User: The target is a bacterial glutaredoxin: MPKIEIYTQVGCPFCVRAVALLKEKNVPFKEIDAPRGTSEREEAIQRSGGKRTVPQTFVDGRPLGGCDELMQLDRSGKLDALLRGE

The starting design is a 93-residue minibinder: GIEKYLGEPFILPVFAKFDKNGKPIAYIVELWSLETGELVMIVKITKDLEEAKEIAKKYNKIGKKLVEKYGLDKEFFDELIAQQESYLKFINQ

Backbone model:
């Protein structure tokens, strides 16, 4: 089972939508609180290759992107396989 | 409706609703409290993307001034606006 992580910040509507999508998929994931100016946000920036916004989602270290990218993967039918390591 | 929430910091994101084929069928203009981090109300549901964008732009100018007035994180607000613009470009393709 892949390790799924999502970096978020309280007050971010895109974070709420991305988390809701992951919950809908019924996969275990870790939500990492990453407010601006924290080491967790810097971690997300580095792991994503320089993307400074939240949310940022990772599957076994592979960056899946922010809210819009995650929703595109779902709309194209690709998200389920990625979340299950297929 | 919305007037009673304009005294506290807020942001209006626009999200699309999609049909089974991934085609946008409606645009939902929401109002979120930046104090609580929660959805407060739906401002408008419309099939007209430009209408949704105009409503959001109008109120987000007010929301930005409230963020500034209350000494909140302007860079966070600007990040949310930038992410909104990226989202709208994405669904418009």
């Amino acid at each position: 089972m892949p390790k799924i992580e999502i970096y978020t910040q309280v007050g971010c509507p895109f974070c709420v939508r991305a988390v809701a999508l992951l919950k809908e998929k019924n996969v275990p994931f870790k939500e990492i609180d990453a407010p601006r100016g924290t080491s967790e946000r810097e971690e997300a920036i580095q792991r994503s290759g320089g993307k400074r916004t939240v949310p940022q989602t990772f599957v076994d270290g592979r960056p899946l992107g922010g809210c819009d990218e995650l929703m595109q993967l779902d709309r194209s039918g690709k998200l389920d396989a990625l979340l299950r390591g297929e | 409706g919305i007037e009673k929430y304009l005294g506290e910091p807020f942001i209006l994101p626009v999200f699309a609703k999609f049909d089974k084929n991934g085609k946008p069928i409606a645009y939902i203009v929401e109002l979120w409290s930046l104090e609580t981090g929660e959805l407060v109300m739906i401002v408008k549901i419309t099939k007209d993307l430009e209408e949704a964008k105009e409503i959001a732009k109008k109120y987000n100018k007010i929301g930005k001034k409230l963020v500034e007035k209350y000494g909140l994180d302007k860079e966070f607000f600007d990040e949310l606006i930038a992410q909104q613009e990226s989202y709208l470009k994405f669904i418009n393709q």

Where do they meet?

Expert: The binder's strands and third helix cover target residues G11 to R17, including a hydrophobic patch at P13 and F14. On one side, binder acids pair with target R36 and R41; on the other, the helix's end meets target D68 and Q72. All structures and binding effects here are computed, not measured.

User: Is binding diminished in the G37L mutant?

Expert: No, it is predicted to be enhanced. Glycine in the third strand only grazes target G11, whereas leucine rests against V10 and G11, probably burying more nonpolar surface. G37L enters the parent sequence, the best design so far, on which each new mutant is built.

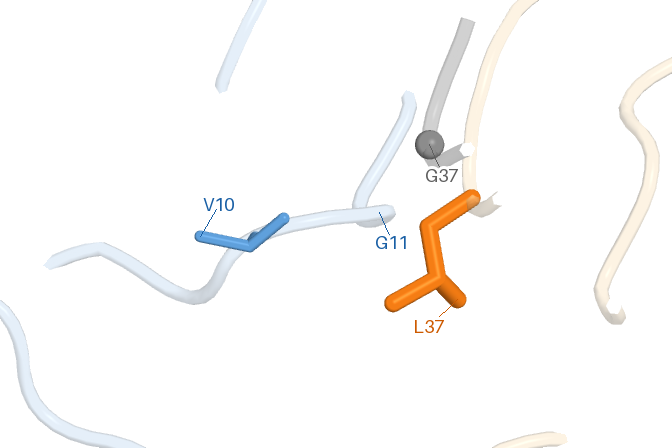
G37L beside target V10 and G11, with the old side chain gray, the new one orange and target residues blue. These views use one predicted model apiece and draw its polar contacts as dashes; only those that persist from model to model count as bonds in the text.

User: Is Q83V/S86K a gain or a loss?

Expert: A predicted gain. In the third helix, valine gives up glutamine's hydrogen bond to the target V54 backbone but still touches F14 and T53, and binder E79 now bonds to that backbone. Lysine replaces serine's hydrogen bond to target D68 with salt bridges to D68 and E69. Charge pairing plausibly helps, though neither mutation is tested alone. Both are kept.

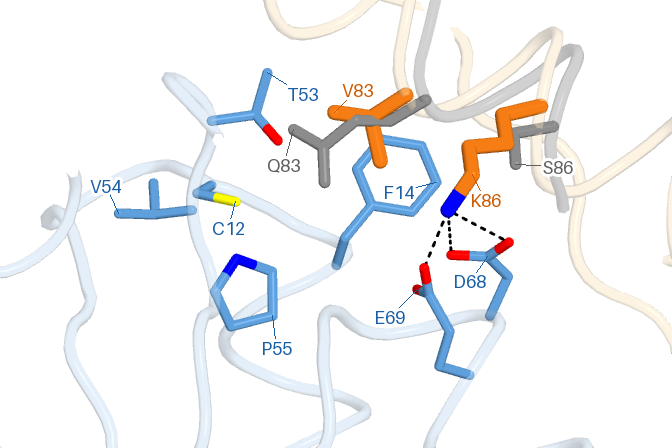
Q83V/S86K with target F14, T53, V54, D68 and E69.

User: What is the expected binding outcome of F18W?

Expert: Probably greatly diminished binding. The first-strand phenylalanine lies against target R75, and with tryptophan no reliable complex emerges. The contacts do not explain why.

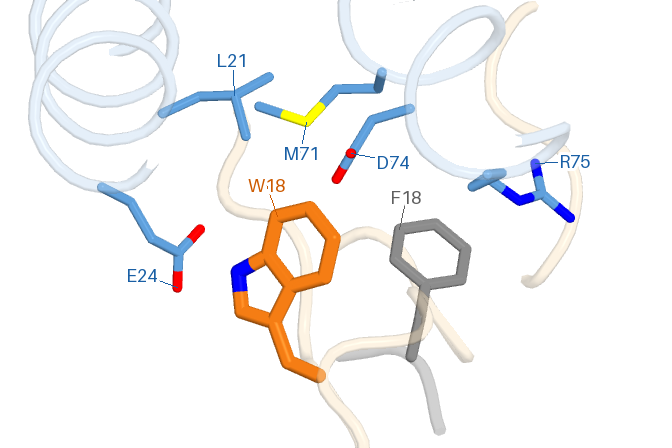
F18W overlaid on the parent's pose, near target M71, D74 and R75.

User: Does W32L/E75Q push affinity up or down?

Expert: Sharply down, in the prediction, with no dependable binding arrangement. Second-strand W32 covers target P13 and V16, while helical E75 touches target R36. Losing either the broad ring or the negative charge could be responsible.

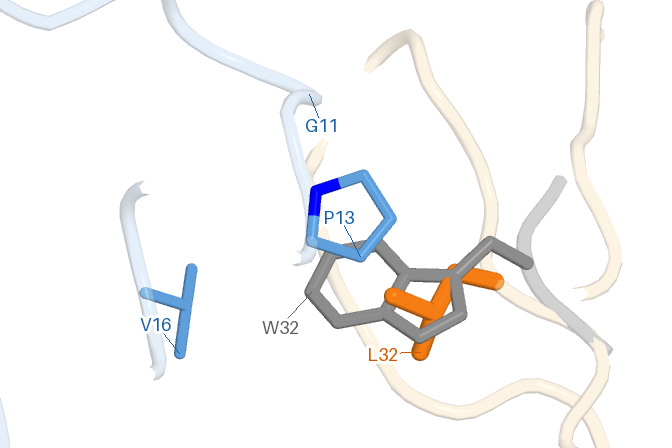
W32L overlaid on the parent's pose, near target G11, P13 and V16.

User: Is binding diminished in E75Y/Q84L?

Expert: Yes, a severe drop is predicted. These third-helix positions normally meet target R36 and F14, respectively. The mutant cannot be placed with confidence, and the two effects cannot be separated.

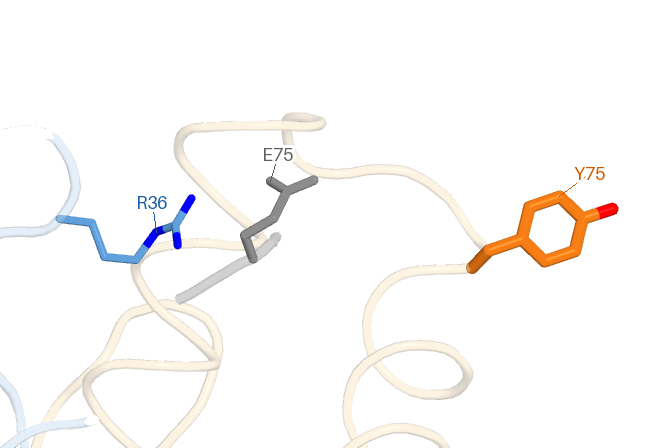
E75Y overlaid on the parent's pose, beside target R36.

User: Is E79H a gain or a loss?

Expert: A large predicted loss, leaving the binder's placement uncertain. The helical glutamate forms a salt bridge with target R41, touches T53 and hydrogen-bonds to the V54 backbone. A mostly neutral histidine ring probably cannot reproduce that network.

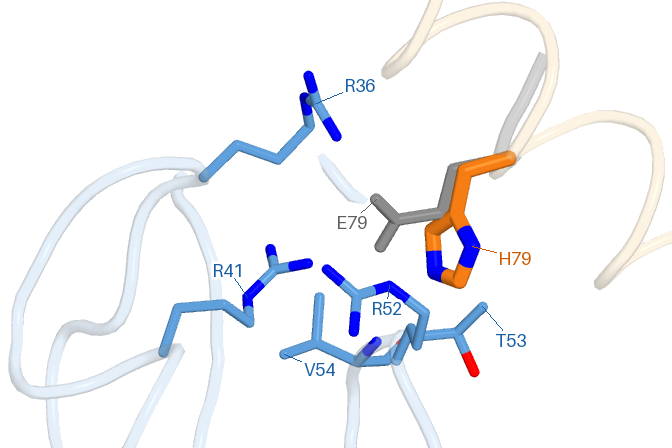
E79H overlaid on the parent's pose, near target R41, T53 and V54.

User: What outcome is expected for Q84Y?

Expert: Probably much weaker binding. Glutamine sits against target F14, and a bulky tyrosine may not fit there, though no trustworthy structure is available to show a clash.

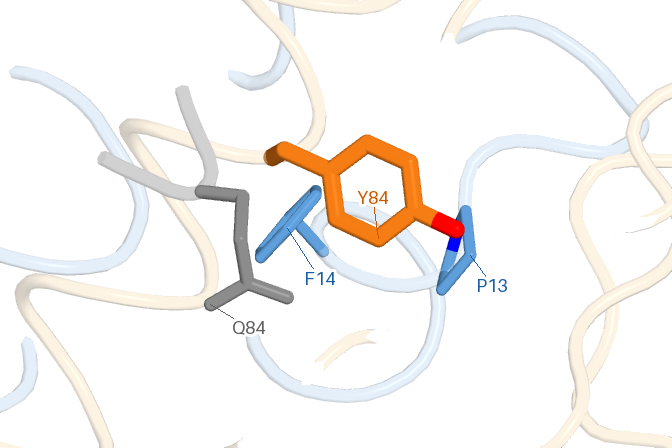
Q84Y overlaid on the parent's pose, beside target P13 and F14.

User: Does F76K move affinity up or down?

Expert: Far down, as modelled. The third-helix phenylalanine contacts target Q9, C12 and R36. Lysine keeps only Q9 of these, adding a hydrogen bond to the V10 backbone. Some contacts appear elsewhere, but binder D73 loses its salt bridge to target R36, and binder L80 leaves target P13. The site seems to prefer a nonpolar ring to a positive charge near arginine.

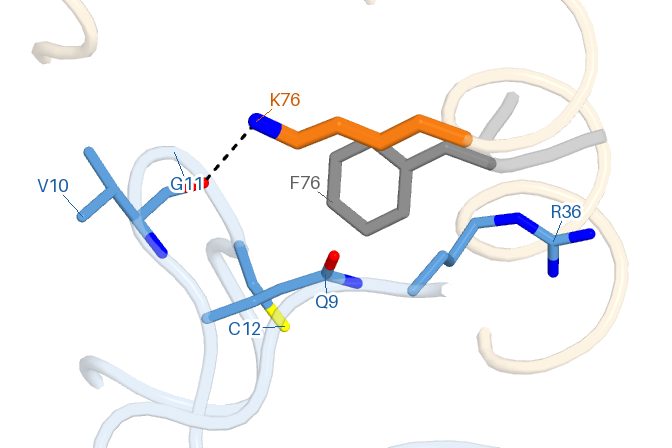
F76K among target Q9, V10, C12 and R36.

User: Is binding diminished in E30W/E75W?

Expert: Yes, predicted binding falls steeply, and no convincing complex forms. Second-strand E30 pairs with target R17, and binder E75 lies against target R36. Replacing both acids with large rings probably sacrifices attraction to these arginines, although each mutation's share is unknown.

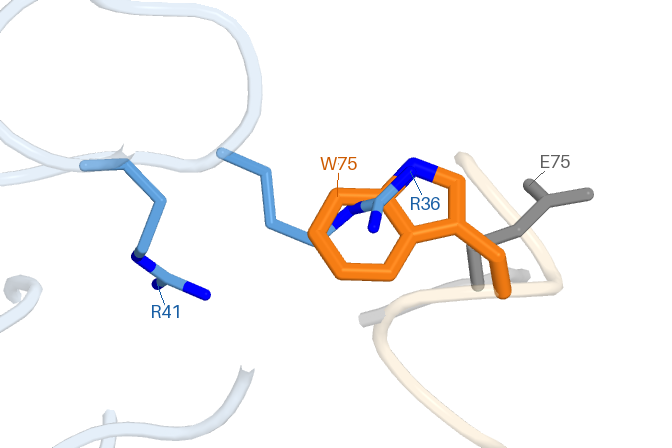
E75W overlaid on the parent's pose, near target R36 and R41.

User: Is L80P/Q84M a gain or a loss?

Expert: A heavy computed loss, with no settled placement. Binder L80 sits centrally on target C12, P13 and F14, and binder Q84 also touches F14. Proline may distort the third helix, but methionine could contribute too.

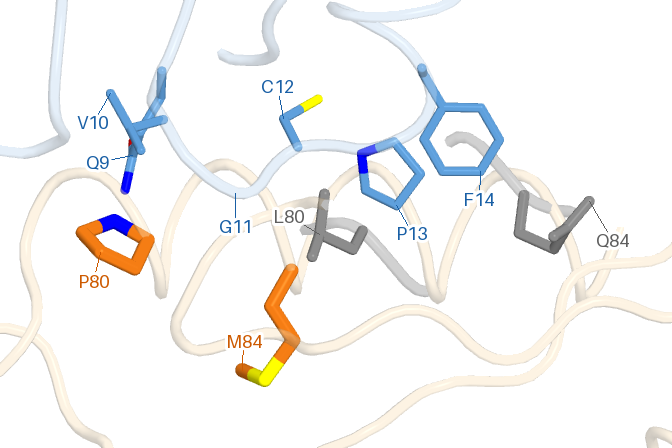
L80P/Q84M overlaid on the parent's pose, near target C12, P13 and F14.

User: What is expected of F18Q/K86S/F90Y?

Expert: Probably far poorer binding. The mutations remove the ring beside target R75 and the charge pairing with D68 and E69, and add a hydroxyl to the ring contacting D68, Q72 and R75. Lost salt bridges are a plausible cause, but the mutant's geometry is too uncertain to tell.

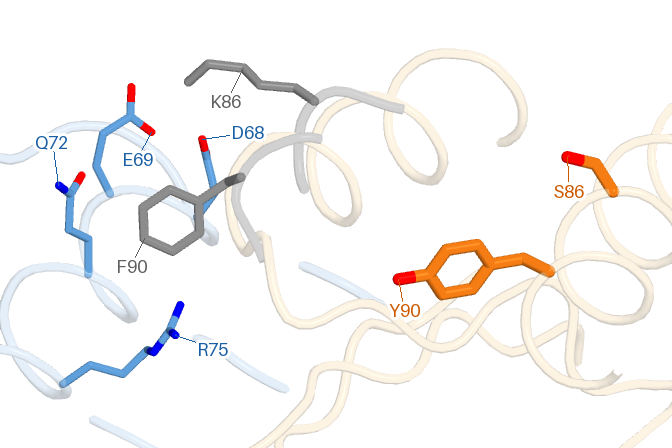
F90Y and K86S overlaid on the parent's pose, near target D68, E69, Q72 and R75.

User: Does F76Q/K86S send affinity up or down?

Expert: Strongly down, by prediction. Glutamine only brushes target Q9, V10 and R36, and serine scarcely reaches target D68, losing both salt bridges. Binder F90 also parts from target R75. The helix seems to loosen at both ends.

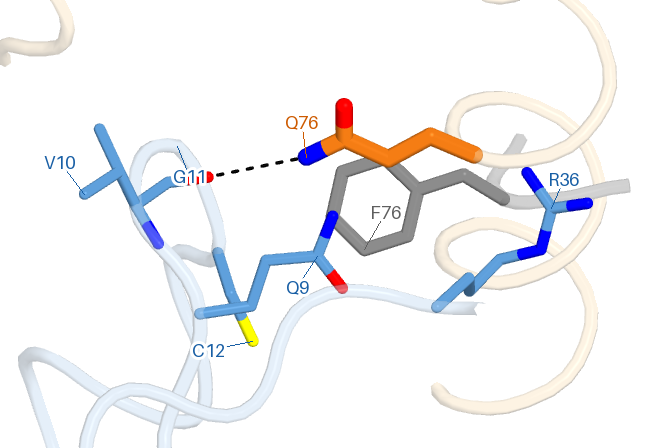
F76Q among target Q9, V10, C12 and R36.

User: Is binding diminished in F18S?

Expert: No, predicted binding is about the same. Serine makes no lasting target contact, suggesting that the ring's contact with target R75 is dispensable. The parent sequence remains G37L/Q83V/S86K.

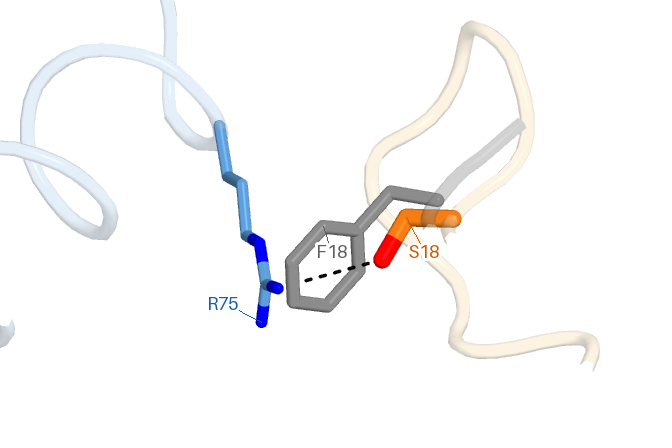
F18S beside target R75.

User: Is E35L a gain or a loss?

Expert: Seemingly a gain, as computed. Neither glutamate nor leucine at this loop position holds a contact with the target, so the contacts offer no explanation. E35L joins the parent sequence.

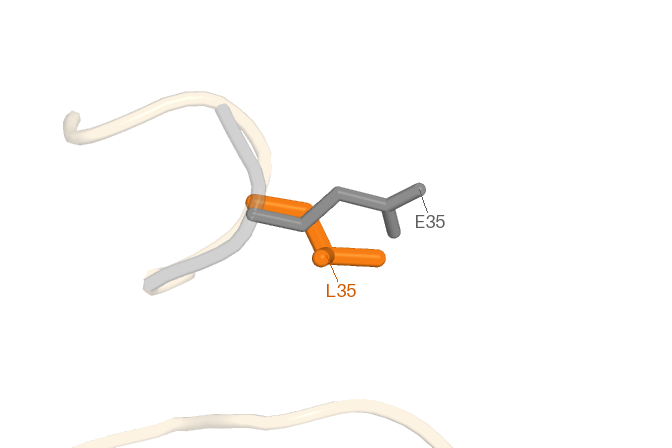
E35L, with no target residue close enough to be drawn.

User: What is the expected outcome of F18W/K20E/L66N?

Expert: Probably improved binding. Tryptophan lies against target R75 as phenylalanine does, and binder D73 gains packing against target R36. Loop position 20 and second-helix position 66 make no steady target contact before or after. Since F18W alone fares badly in an earlier parent, its effect seems to depend on context, and no single mutation earns the credit. All three carry forward.

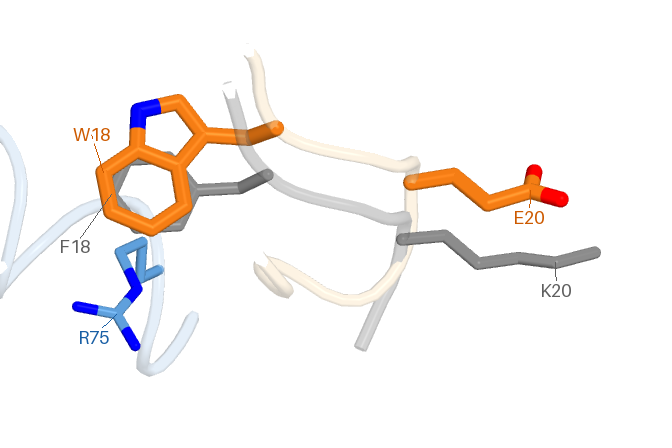
F18W and K20E, with target R75.

User: Does E79W/F90V push affinity up or down?

Expert: Far down, the prediction suggests, with no reliable docking. Tryptophan removes the charge that pairs with target R41, and valine is probably too short to span target D68, M71, Q72 and R75 as phenylalanine does. Either could account for the drop.

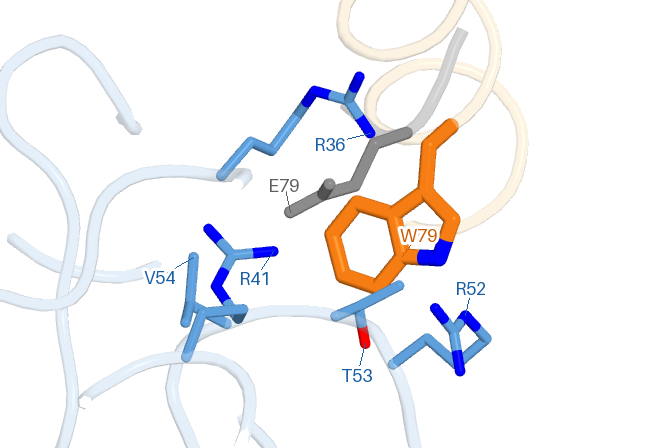
E79W overlaid on the parent's pose, near target R36, R41 and T53.

User: Is binding diminished in L34Q/K86R/F90L?

Expert: Yes, it is predicted to be diminished. Loop position 34 only skims target G11 either way. Arginine keeps the positive charge but hydrogen-bonds to target T53 instead of pairing with D68 and E69. Leucine at 90 retains target D68 while losing M71, Q72 and R75. The helix mutations look the likelier causes, though neither is isolated.

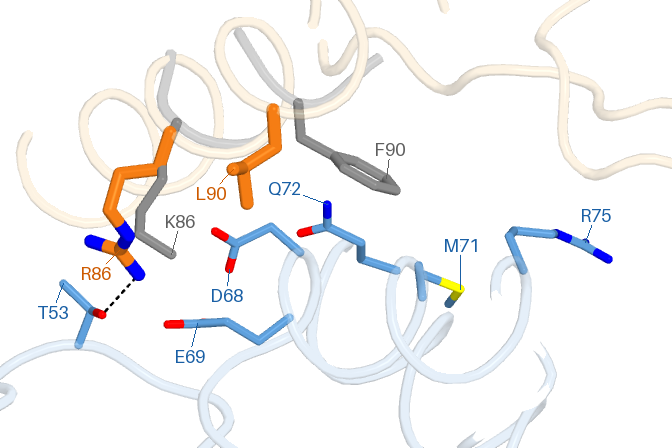
F90L and K86R with target T53, D68, E69, M71, Q72 and R75.

User: Which design comes out best, and what does this target want?

Expert: The best carries F18W/K20E/E35L/G37L/L66N/Q83V/S86K: GIEKYLGEPFILPVFAKWDENGKPIAYIVELWSLLTLELVMIVKITKDLEEAKEIAKKYNKIGKKNVEKYGLDKEFFDELIAVQEKYLKFINQ

It is predicted to bind far better than the starting design, with a confidently modelled interface.

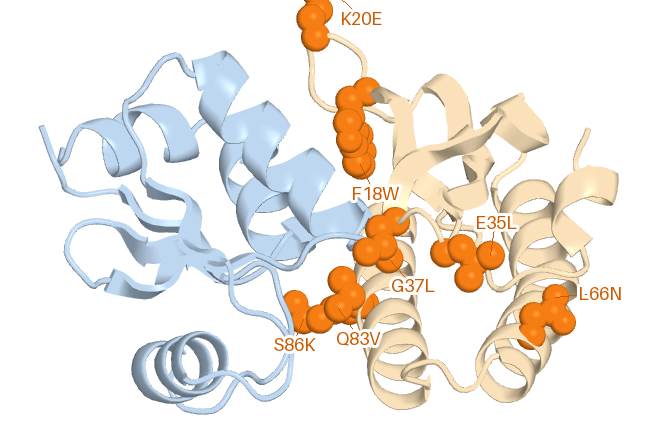
The final complex, with the target pale blue, the binder pale orange and side chains that differ from the start as orange spheres.

The predictions favor nonpolar cover over target V10 to V16, supplied by binder F15, W32, L37, F76, L80 and V83. Around it they favor complementary charges: binder E79 against target R41, binder D73 and E75 near target R36, binder E30 against target R17, and binder K86 against target D68 and E69. Binder F90 adds an aromatic ring across target D68 to R75.

Single mutations give the clearest support to leucine at 37, phenylalanine at 76, glutamate at 79, glutamine over tyrosine at 84 and, without direct contact, leucine at 35. The other preferences rest on combined mutations or contacts alone, and position 18 does not appear to need a ring.

The predictions disfavor polar side chains at 76 and rings in place of the interface acids. With less certain attribution, they also disfavor smaller side chains at 32 or 90, proline at 80, and replacing lysine at 86, even with arginine.